# Designing a minibinder against methylated-DNA--protein-cysteine methyltransferase

Let us begin with the surface our binder covers: a helical stretch near the target's C-terminus, the tail that follows it, and a neighbouring loop from near the N-terminus. The target is methylated-DNA--protein-cysteine methyltransferase, a DNA repair protein.

Here is its sequence: MSSAFTIMPSPVGMLTLVARGNCLAAVLWEEERENRVRLGALHRDDQCPVLRETARQLGEYFDGKRQRFELALDFAGTEFQRQVWAALLAIPFGETRSYSDIARQLGNPRAVRAVGAANGRNPISIVAPCHRVIGASGSLTGFAGGLAAKQYLLALEGRQSLALDL

And here is our starting binder, 85 residues long: VARNFLDNIFKERFSLFERLYEGRNYRDLKKAFDAFKKAYKKYRKKIKKALKKTKDKKARRVLKLLLNALNAFYKKYKKKFKKAQ

The two are predicted to dock like this:
Amino acid sequence: MSSAFTIMPSPVGMLTLVARGNCLAAVLWEEERENRVRLGALHRDDQCPVLRETARQLGEYFDGKRQRFELALDFAGTEFQRQVWAALLAIPFGETRSYSDIARQLGNPRAVRAVGAANGRNPISIVAPCHRVIGASGSLTGFAGGLAAKQYLLALEGRQSLALDL
Amino acid sequence: VARNFLDNIFKERFSLFERLYEGRNYRDLKKAFDAFKKAYKKYRKKIKKALKKTKDKKARRVLKLLLNALNAFYKKYKKKFKKAQ
């Protein structure tokens, strides 16, 4: 069975949106590393309703008109991965958490490297806000979408939260 | 309106370059890159000026993030442009 996909432009590059049934299954970066997100066969369907709605909400987000996504999500992964990705969804717009914060929140403070690995394998980028997790010193290394995308998303959210006039 | 001008440079300039690159319109790609370079220089200067005047710690962090993102995207698209030549 093939999953529907569509492609949309964004300030952080061309994004590939993938549906599974009536749920969003992936938001992929323009340059994806091999096997970061495992997906079956794909077919292009620019009229897929959940993908059109995803693109609309992402457009609003990038335009500064949306801070929360209202989309049905289908995370495929291990129980630990799903726990990390669910923790991402709880990070408010304009806020950040450290990898160690997430590990402690999950009751496993020694699992910092594993949290980082799960964060890097987040299949639904931006919507599950993997960019909001940073190193304990504020380091931005290790982001699947690249450092520039992470910096842009954090700046977008920070500027709106602080109402900066630039 | 004015508070969104950096969003406009990232959204508009990167999106135009990406469309031309993906559509393999390399002739117009140089014009898009030159326009982006001009905008990059302008906004880098504006961000640096703002950093000199801004004392608030949170605002300075956002300005540094914007500057770093702008520099990184310029480097990325300069590399893409060179490859297309």

The binder's third helix lies along the target from Ala148 to Leu162, while its first helix reaches the target's Pro11 and Tyr152. Every structure and effect here is computed, by comparing predicted complexes, rather than measured. Each trial builds on the best design so far, which I call the reference, and changes are always to the binder.

## Trial 1: N68L

With N68L built in, the target is predicted to find the binder a looser partner. Asn68, on the third helix, only grazes the target's Gln151, yet with leucine no reliable binding arrangement emerges. Perhaps that neighbouring amide prefers polar company. We keep asparagine.

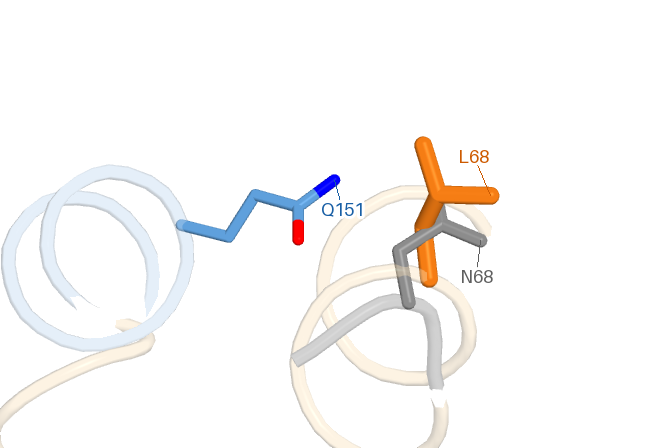
N68L overlaid on the earlier pose beside target Gln151, with the old side chain gray, the new one orange and target residues blue. Only one of the repeated predictions is pictured each time, with dashes for its possible hydrogen bonds; the description keeps to bonds found in a majority of the models.

## Trial 2: L65R and A72L

Together, L65R and A72L destabilize the modelled complex. In the reference's third helix, Leu65 rests against the target's Gln151, Leu154 and Ala155, and Ala72 against its Ala148. The variant cannot be placed with confidence. A charge on that largely nonpolar patch could be costly, but we cannot separate the changes, and neither stays.

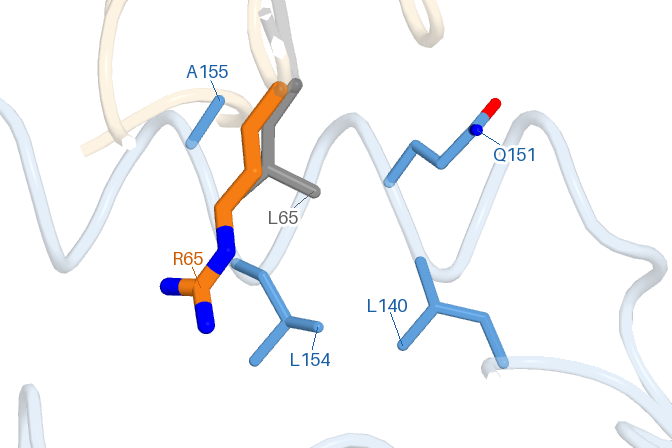
L65R overlaid on the earlier pose, with target Leu140, Gln151, Leu154 and Ala155.

## Trial 3: V62F

Taken alone, V62F is expected to bind less tightly than the reference. Val62, on the third helix, nestles among the target's Gly158, Arg159, Leu162 and Leu164. Phenylalanine leaves the docking uncertain, plausibly because its ring needs more room. Valine stays.

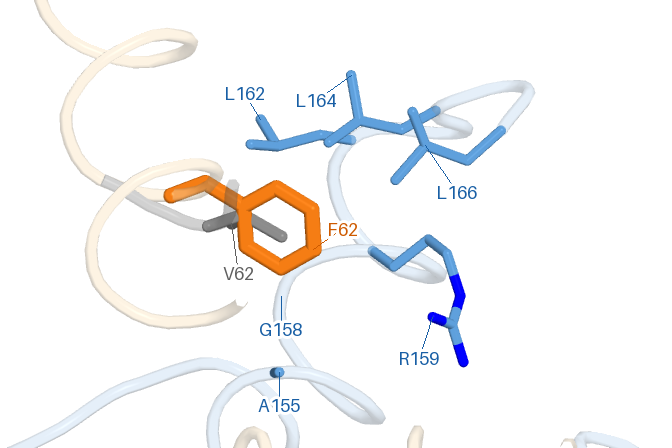
V62F overlaid on the earlier pose, near target Gly158, Arg159, Leu162 and Leu164.

## Trial 4: F73W

The predicted affinity of F73W comes out about even with the reference. Phe73, on the third helix, touches the target's Val12, Ala148 and Tyr152; tryptophan keeps Val12 and Ala148 but loses Tyr152. The larger ring seems tolerated without adding anything, so we leave it.

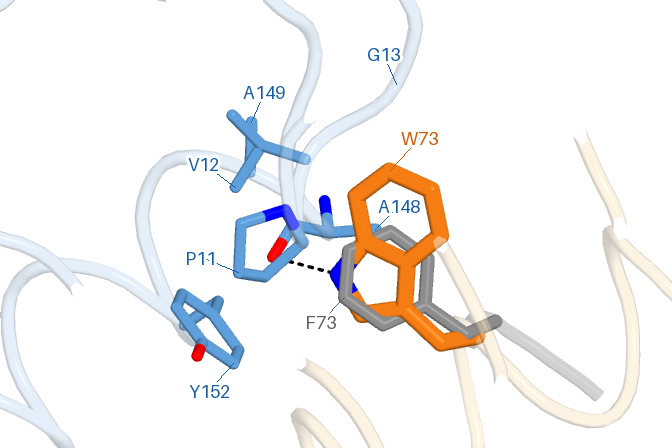
F73W with target Val12, Ala148, Ala149 and Tyr152.

## Trial 5: E22Q

Introduce E22Q, and the target is predicted to find an essentially unchanged partner. Neither glutamate nor glutamine makes a lasting target contact from this first-helix position, which may be why removing the charge matters little. The reference stands.

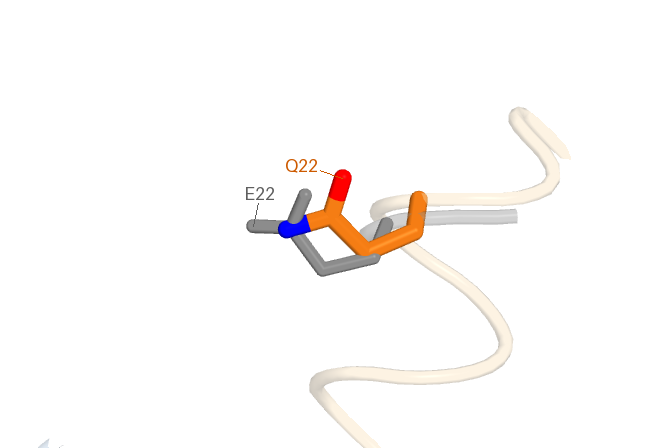
E22Q, with the old binder overlaid on the new pose and no target residue close enough to draw.

## Trial 6: R3F and V62T

R3F with V62T stabilizes the computed complex. In the binder's opening loop, Arg3 hardly reaches the target's Arg159, whereas Phe3 lies against it, without the like charge. Thr62, about the size of valine, touches the target's Ala155, Gly158 and Leu162 and adds a hydrogen bond to the Gly158 backbone. Either change could be responsible, and both enter the reference.

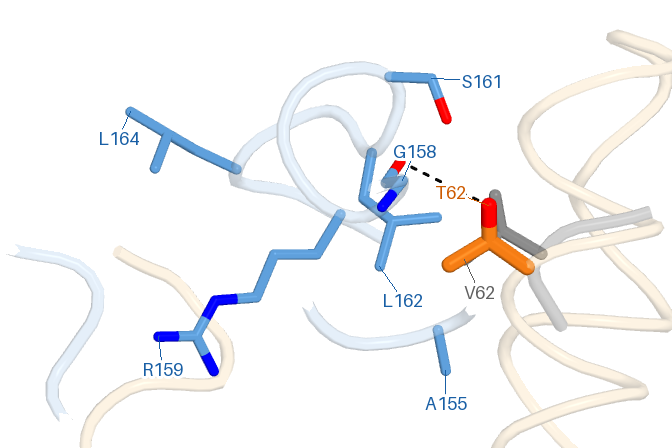
V62T with target Ala155, Gly158, Ser161 and Leu162.

## Trial 7: L29A

On its own, L29A is expected to bind far less tightly. Leu29, on the second helix, has no persistent target contact, yet alanine leaves us without a dependable complex. The interface does not explain this; leucine may support the binder's own fold. We retain it.

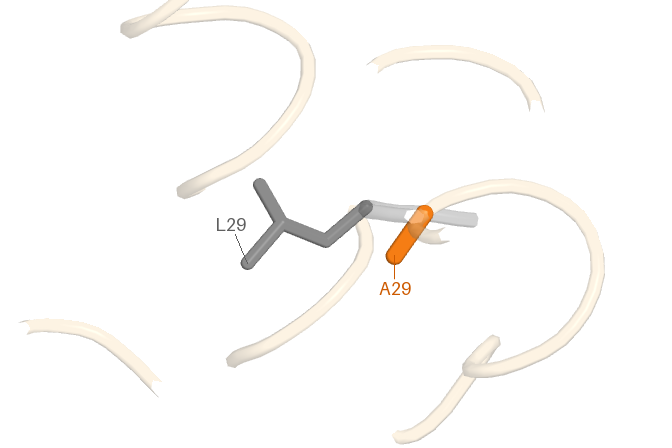
L29A overlaid on the earlier pose, with no target residue close enough to draw.

## Trial 8: L65W and F73M

For L65W with F73M, computed affinity comes out roughly level. Trp65 keeps the target's Gln151 and Leu154 and trades Ala155 for Leu140. Met73 keeps only the target's Tyr152, and the binder's Thr62 loses its hydrogen bond. Gains and losses may cancel, and we adopt neither change.

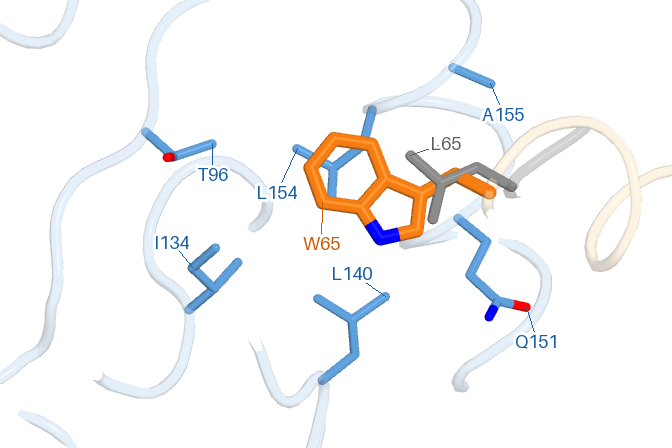
L65W with target Leu140, Gln151, Leu154 and Ala155.

## Trial 9: F3Y and L66V

Put in F3Y and L66V, and the target is predicted to find a much looser partner. Beforehand, Phe3 leans on the target's Arg159, and Leu66, on the third helix, brushes its Tyr152 and Ala155. Afterwards the placement is unreliable. Valine, shorter and less suited to helices, might weaken the binder, though the tyrosine hydroxyl could also matter. We drop both.

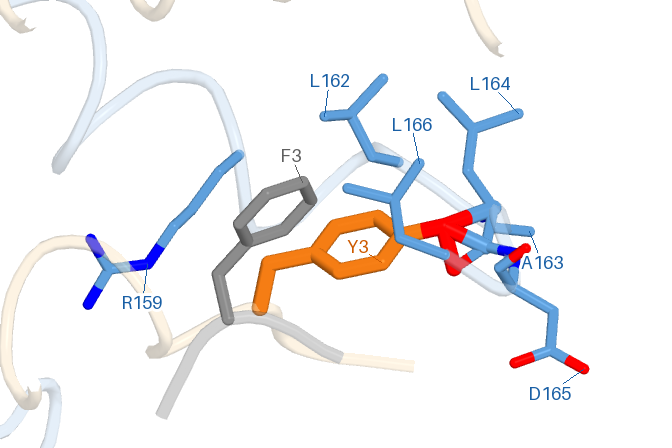
F3Y with target Arg159, Leu162, Leu164 and Leu166.

## Trial 10: R61E

R61E destabilizes the predicted complex. From the third helix, Arg61 donates a hydrogen bond to the backbone of the target's Gly138. Glutamate is shorter, cannot donate that bond and finds no regular contact, which probably explains the loss. Arginine stays.

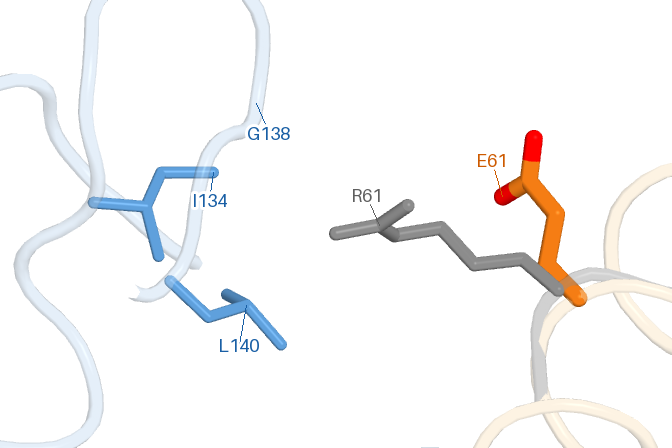
R61E with target Ile134, Gly138 and Leu140.

## Trial 11: L65I

By itself, L65I is expected to bind far more weakly than the reference. Leucine fits against the target's Gln151, Leu154 and Ala155, while its isomer gives no convincing complex. Both are hydrophobic, so I infer that shape matters, with isoleucine branching closer to the helix backbone. We keep leucine.

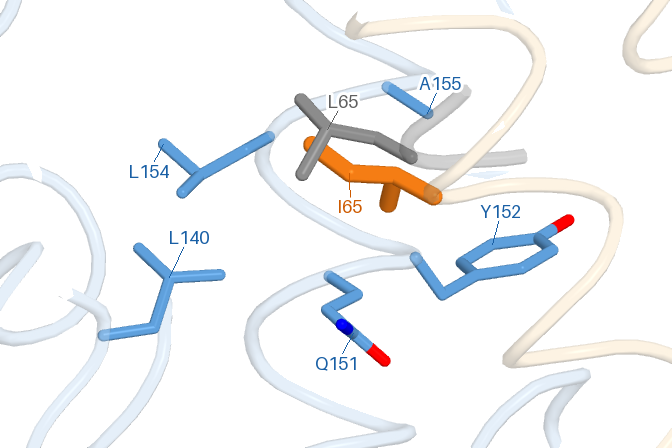
L65I with target Leu140, Gln151, Leu154 and Ala155.

## Trial 12: A72L

The predicted affinity of A72L comes out ahead of the reference. Alanine touches only the target's Ala148; leucine also reaches Leu147, presumably burying more nonpolar surface. Elsewhere, the binder's Arg13 and Phe14 pick up the target's Pro11 and Pro9, respectively, while Phe73 leaves target Tyr152. We carry A72L forward. This points toward L65R as the trouble in trial 2, although the reference has since changed.

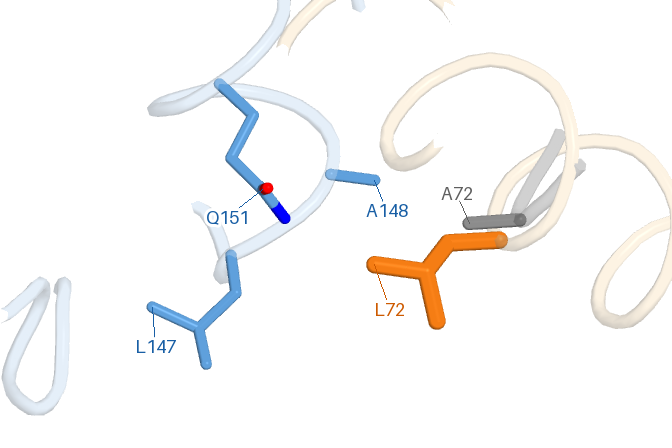
A72L with target Leu147, Ala148 and Gln151.

## Trial 13: L6F and N68A

With L6F and N68A, the binder becomes a far looser partner in the prediction. In the reference, Leu6 in the opening loop touches the target's Tyr152, and Asn68 now hydrogen-bonds to its Gln151. The variant has no trustworthy placement. Losing that amide would fit trial 1, but the bulkier Phe6 may contribute. Neither is kept.

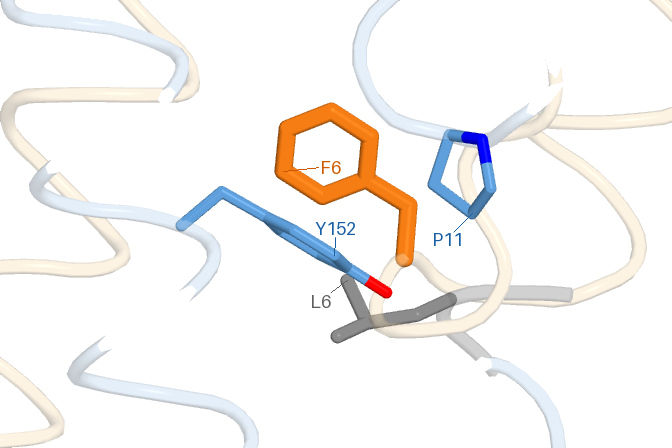
L6F overlaid on the earlier pose, with target Pro11 and Tyr152.

## Trial 14: F14Y, E18L and T54I

F14Y, E18L and T54I together greatly stabilize the modelled complex. On the first helix, Phe14 touches the target's Pro9 and Met14; Tyr14 instead sits against its Pro11 and hydrogen-bonds to that backbone. Where Glu18 has no consistent contact, Leu18 covers the target's Pro9, Gly13 and Met14, a sensible match for nonpolar surface. In a binder loop, Ile54 just skims the target's Asp165, where threonine has no steady partner.

The binder also shifts, and its Phe5 takes over from Phe3 against the target's Ala155, Leu156 and Arg159. We cannot credit any single change, and all three go forward.

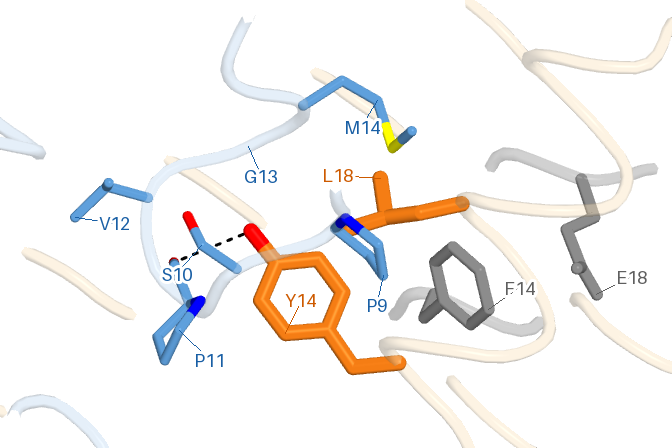
F14Y and E18L with target Pro9, Pro11, Gly13 and Met14.

## Trial 15: K46R and K79R

As a pair, K46R and K79R are expected to bind more tightly than the reference. These positions, on the second and third helices, make no sustained target contact before or after. The binder's Lys76 gains a salt bridge to the target's Glu31, and Thr62 loses its packing against target Gly158, but the contacts offer no direct explanation. We keep both arginines.

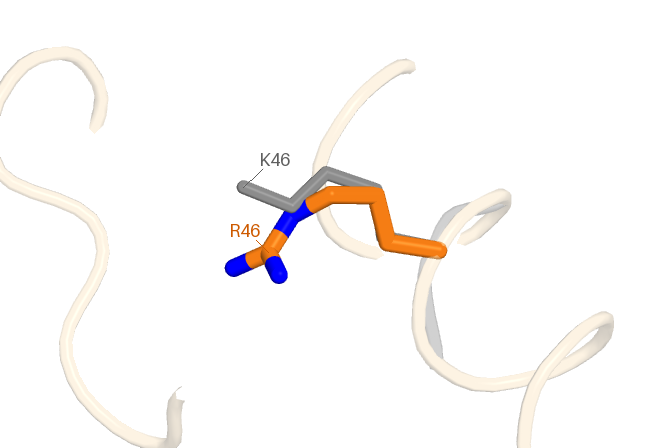
K46R, with no target residue close enough to draw.

## Trial 16: L65Y

The computed affinity of L65Y comes out far behind. Tyrosine retains leucine's partners and adds the target's Leu140, but the binder's Leu18 loses the target's Pro9, Gly13 and Met14. Size alone is an unlikely cause, since tryptophan is tolerated alongside F73M. Perhaps fitting this particular ring pulls the first helix away. Leucine remains.

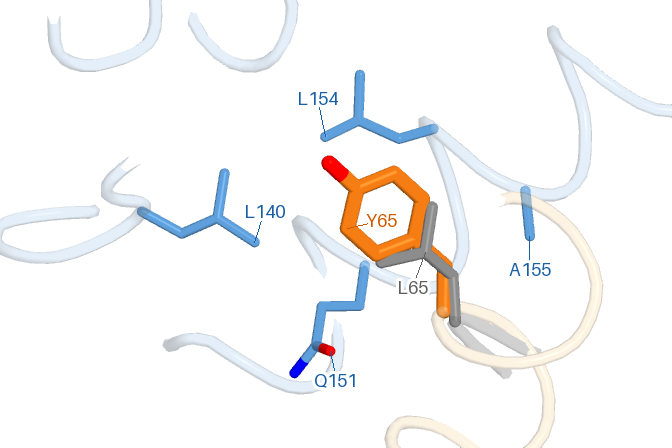
L65Y with target Leu140, Gln151, Leu154 and Ala155.

## Trial 17: L66F and L72F

Add L66F and L72F, and the target is predicted to find a much looser partner. Phe66 keeps the target's Tyr152 and adds Ala155, while Phe72 keeps its Ala148 but loses Leu147. Target Gly13 now meets the binder's Tyr77 instead of Leu18. Either rigid ring might disturb the fit, and both are discarded.

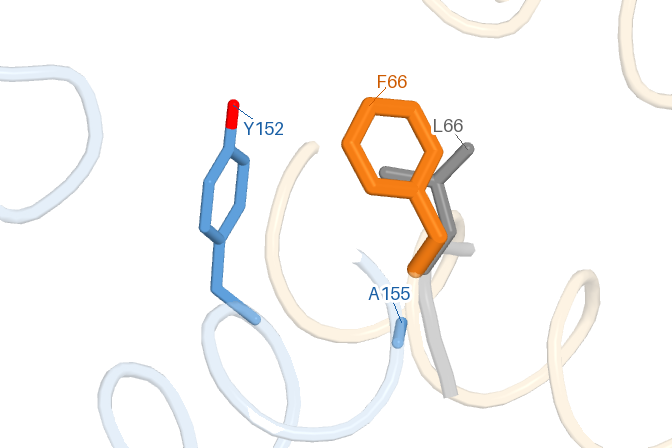
L66F with target Tyr152 and Ala155.

## Trial 18: K42A

K42A leaves the modelled complex about as stable as before. Neither lysine nor alanine engages the target from this second-helix position, so the long side chain appears dispensable. The reference stands.

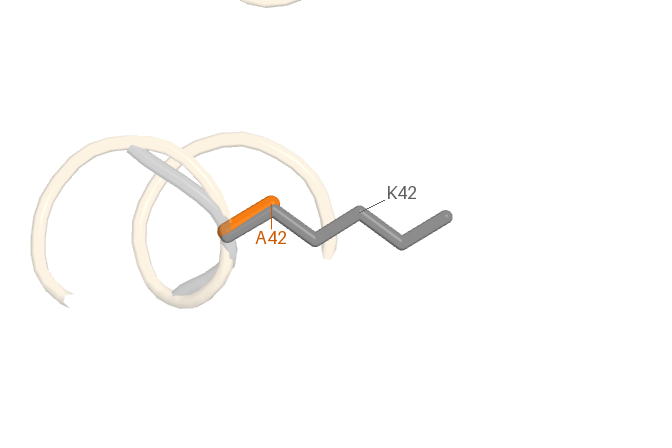
K42A, with no target residue close enough to draw.

## What this target wants from a binder

Our best design is the one from trial 15, predicted to bind far more tightly than the start. It carries R3F, F14Y, E18L, K46R, T54I, V62T, A72L and K79R.

Here is its sequence: VAFNFLDNIFKERYSLFLRLYEGRNYRDLKKAFDAFKKAYKKYRKRIKKALKKIKDKKARRTLKLLLNALNLFYKKYKRKFKKAQ

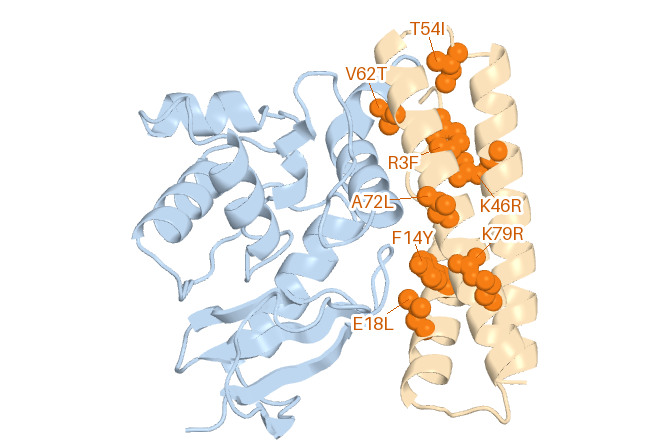
The whole final complex, with the target pale blue, the binder pale orange and side chains that differ from the start as orange spheres.

The predictions favor a third helix carrying closely fitted nonpolar side chains: Leu65 against the target's Leu154 and Ala155, Leu66 and Ala69 against its Tyr152, and Leu72 against its Leu147 and Ala148. Binder position 73 accepts phenylalanine or tryptophan. They also favor hydrogen-bonding groups alongside, with Asn68 facing the target's Gln151, and Arg61 and a compact Thr62 able to reach its backbone.

On the first helix, the favored design covers the target's Pro9 to Met14 stretch with Tyr14 and Leu18, though these are only tested together. The binder's Phe5 lies on the target helix, its Lys11 pairs with target Asp63, and its Lys76 and Lys80 with target Glu31.

Within the binder, the predictions argue against isoleucine or tyrosine at 65, phenylalanine at 62, leucine at 68 and glutamate at 61. Paired changes also cast doubt on arginine at 65, valine or phenylalanine at 66, and phenylalanine at 72. And they favor keeping Leu29, which appears to matter without steadily touching the target.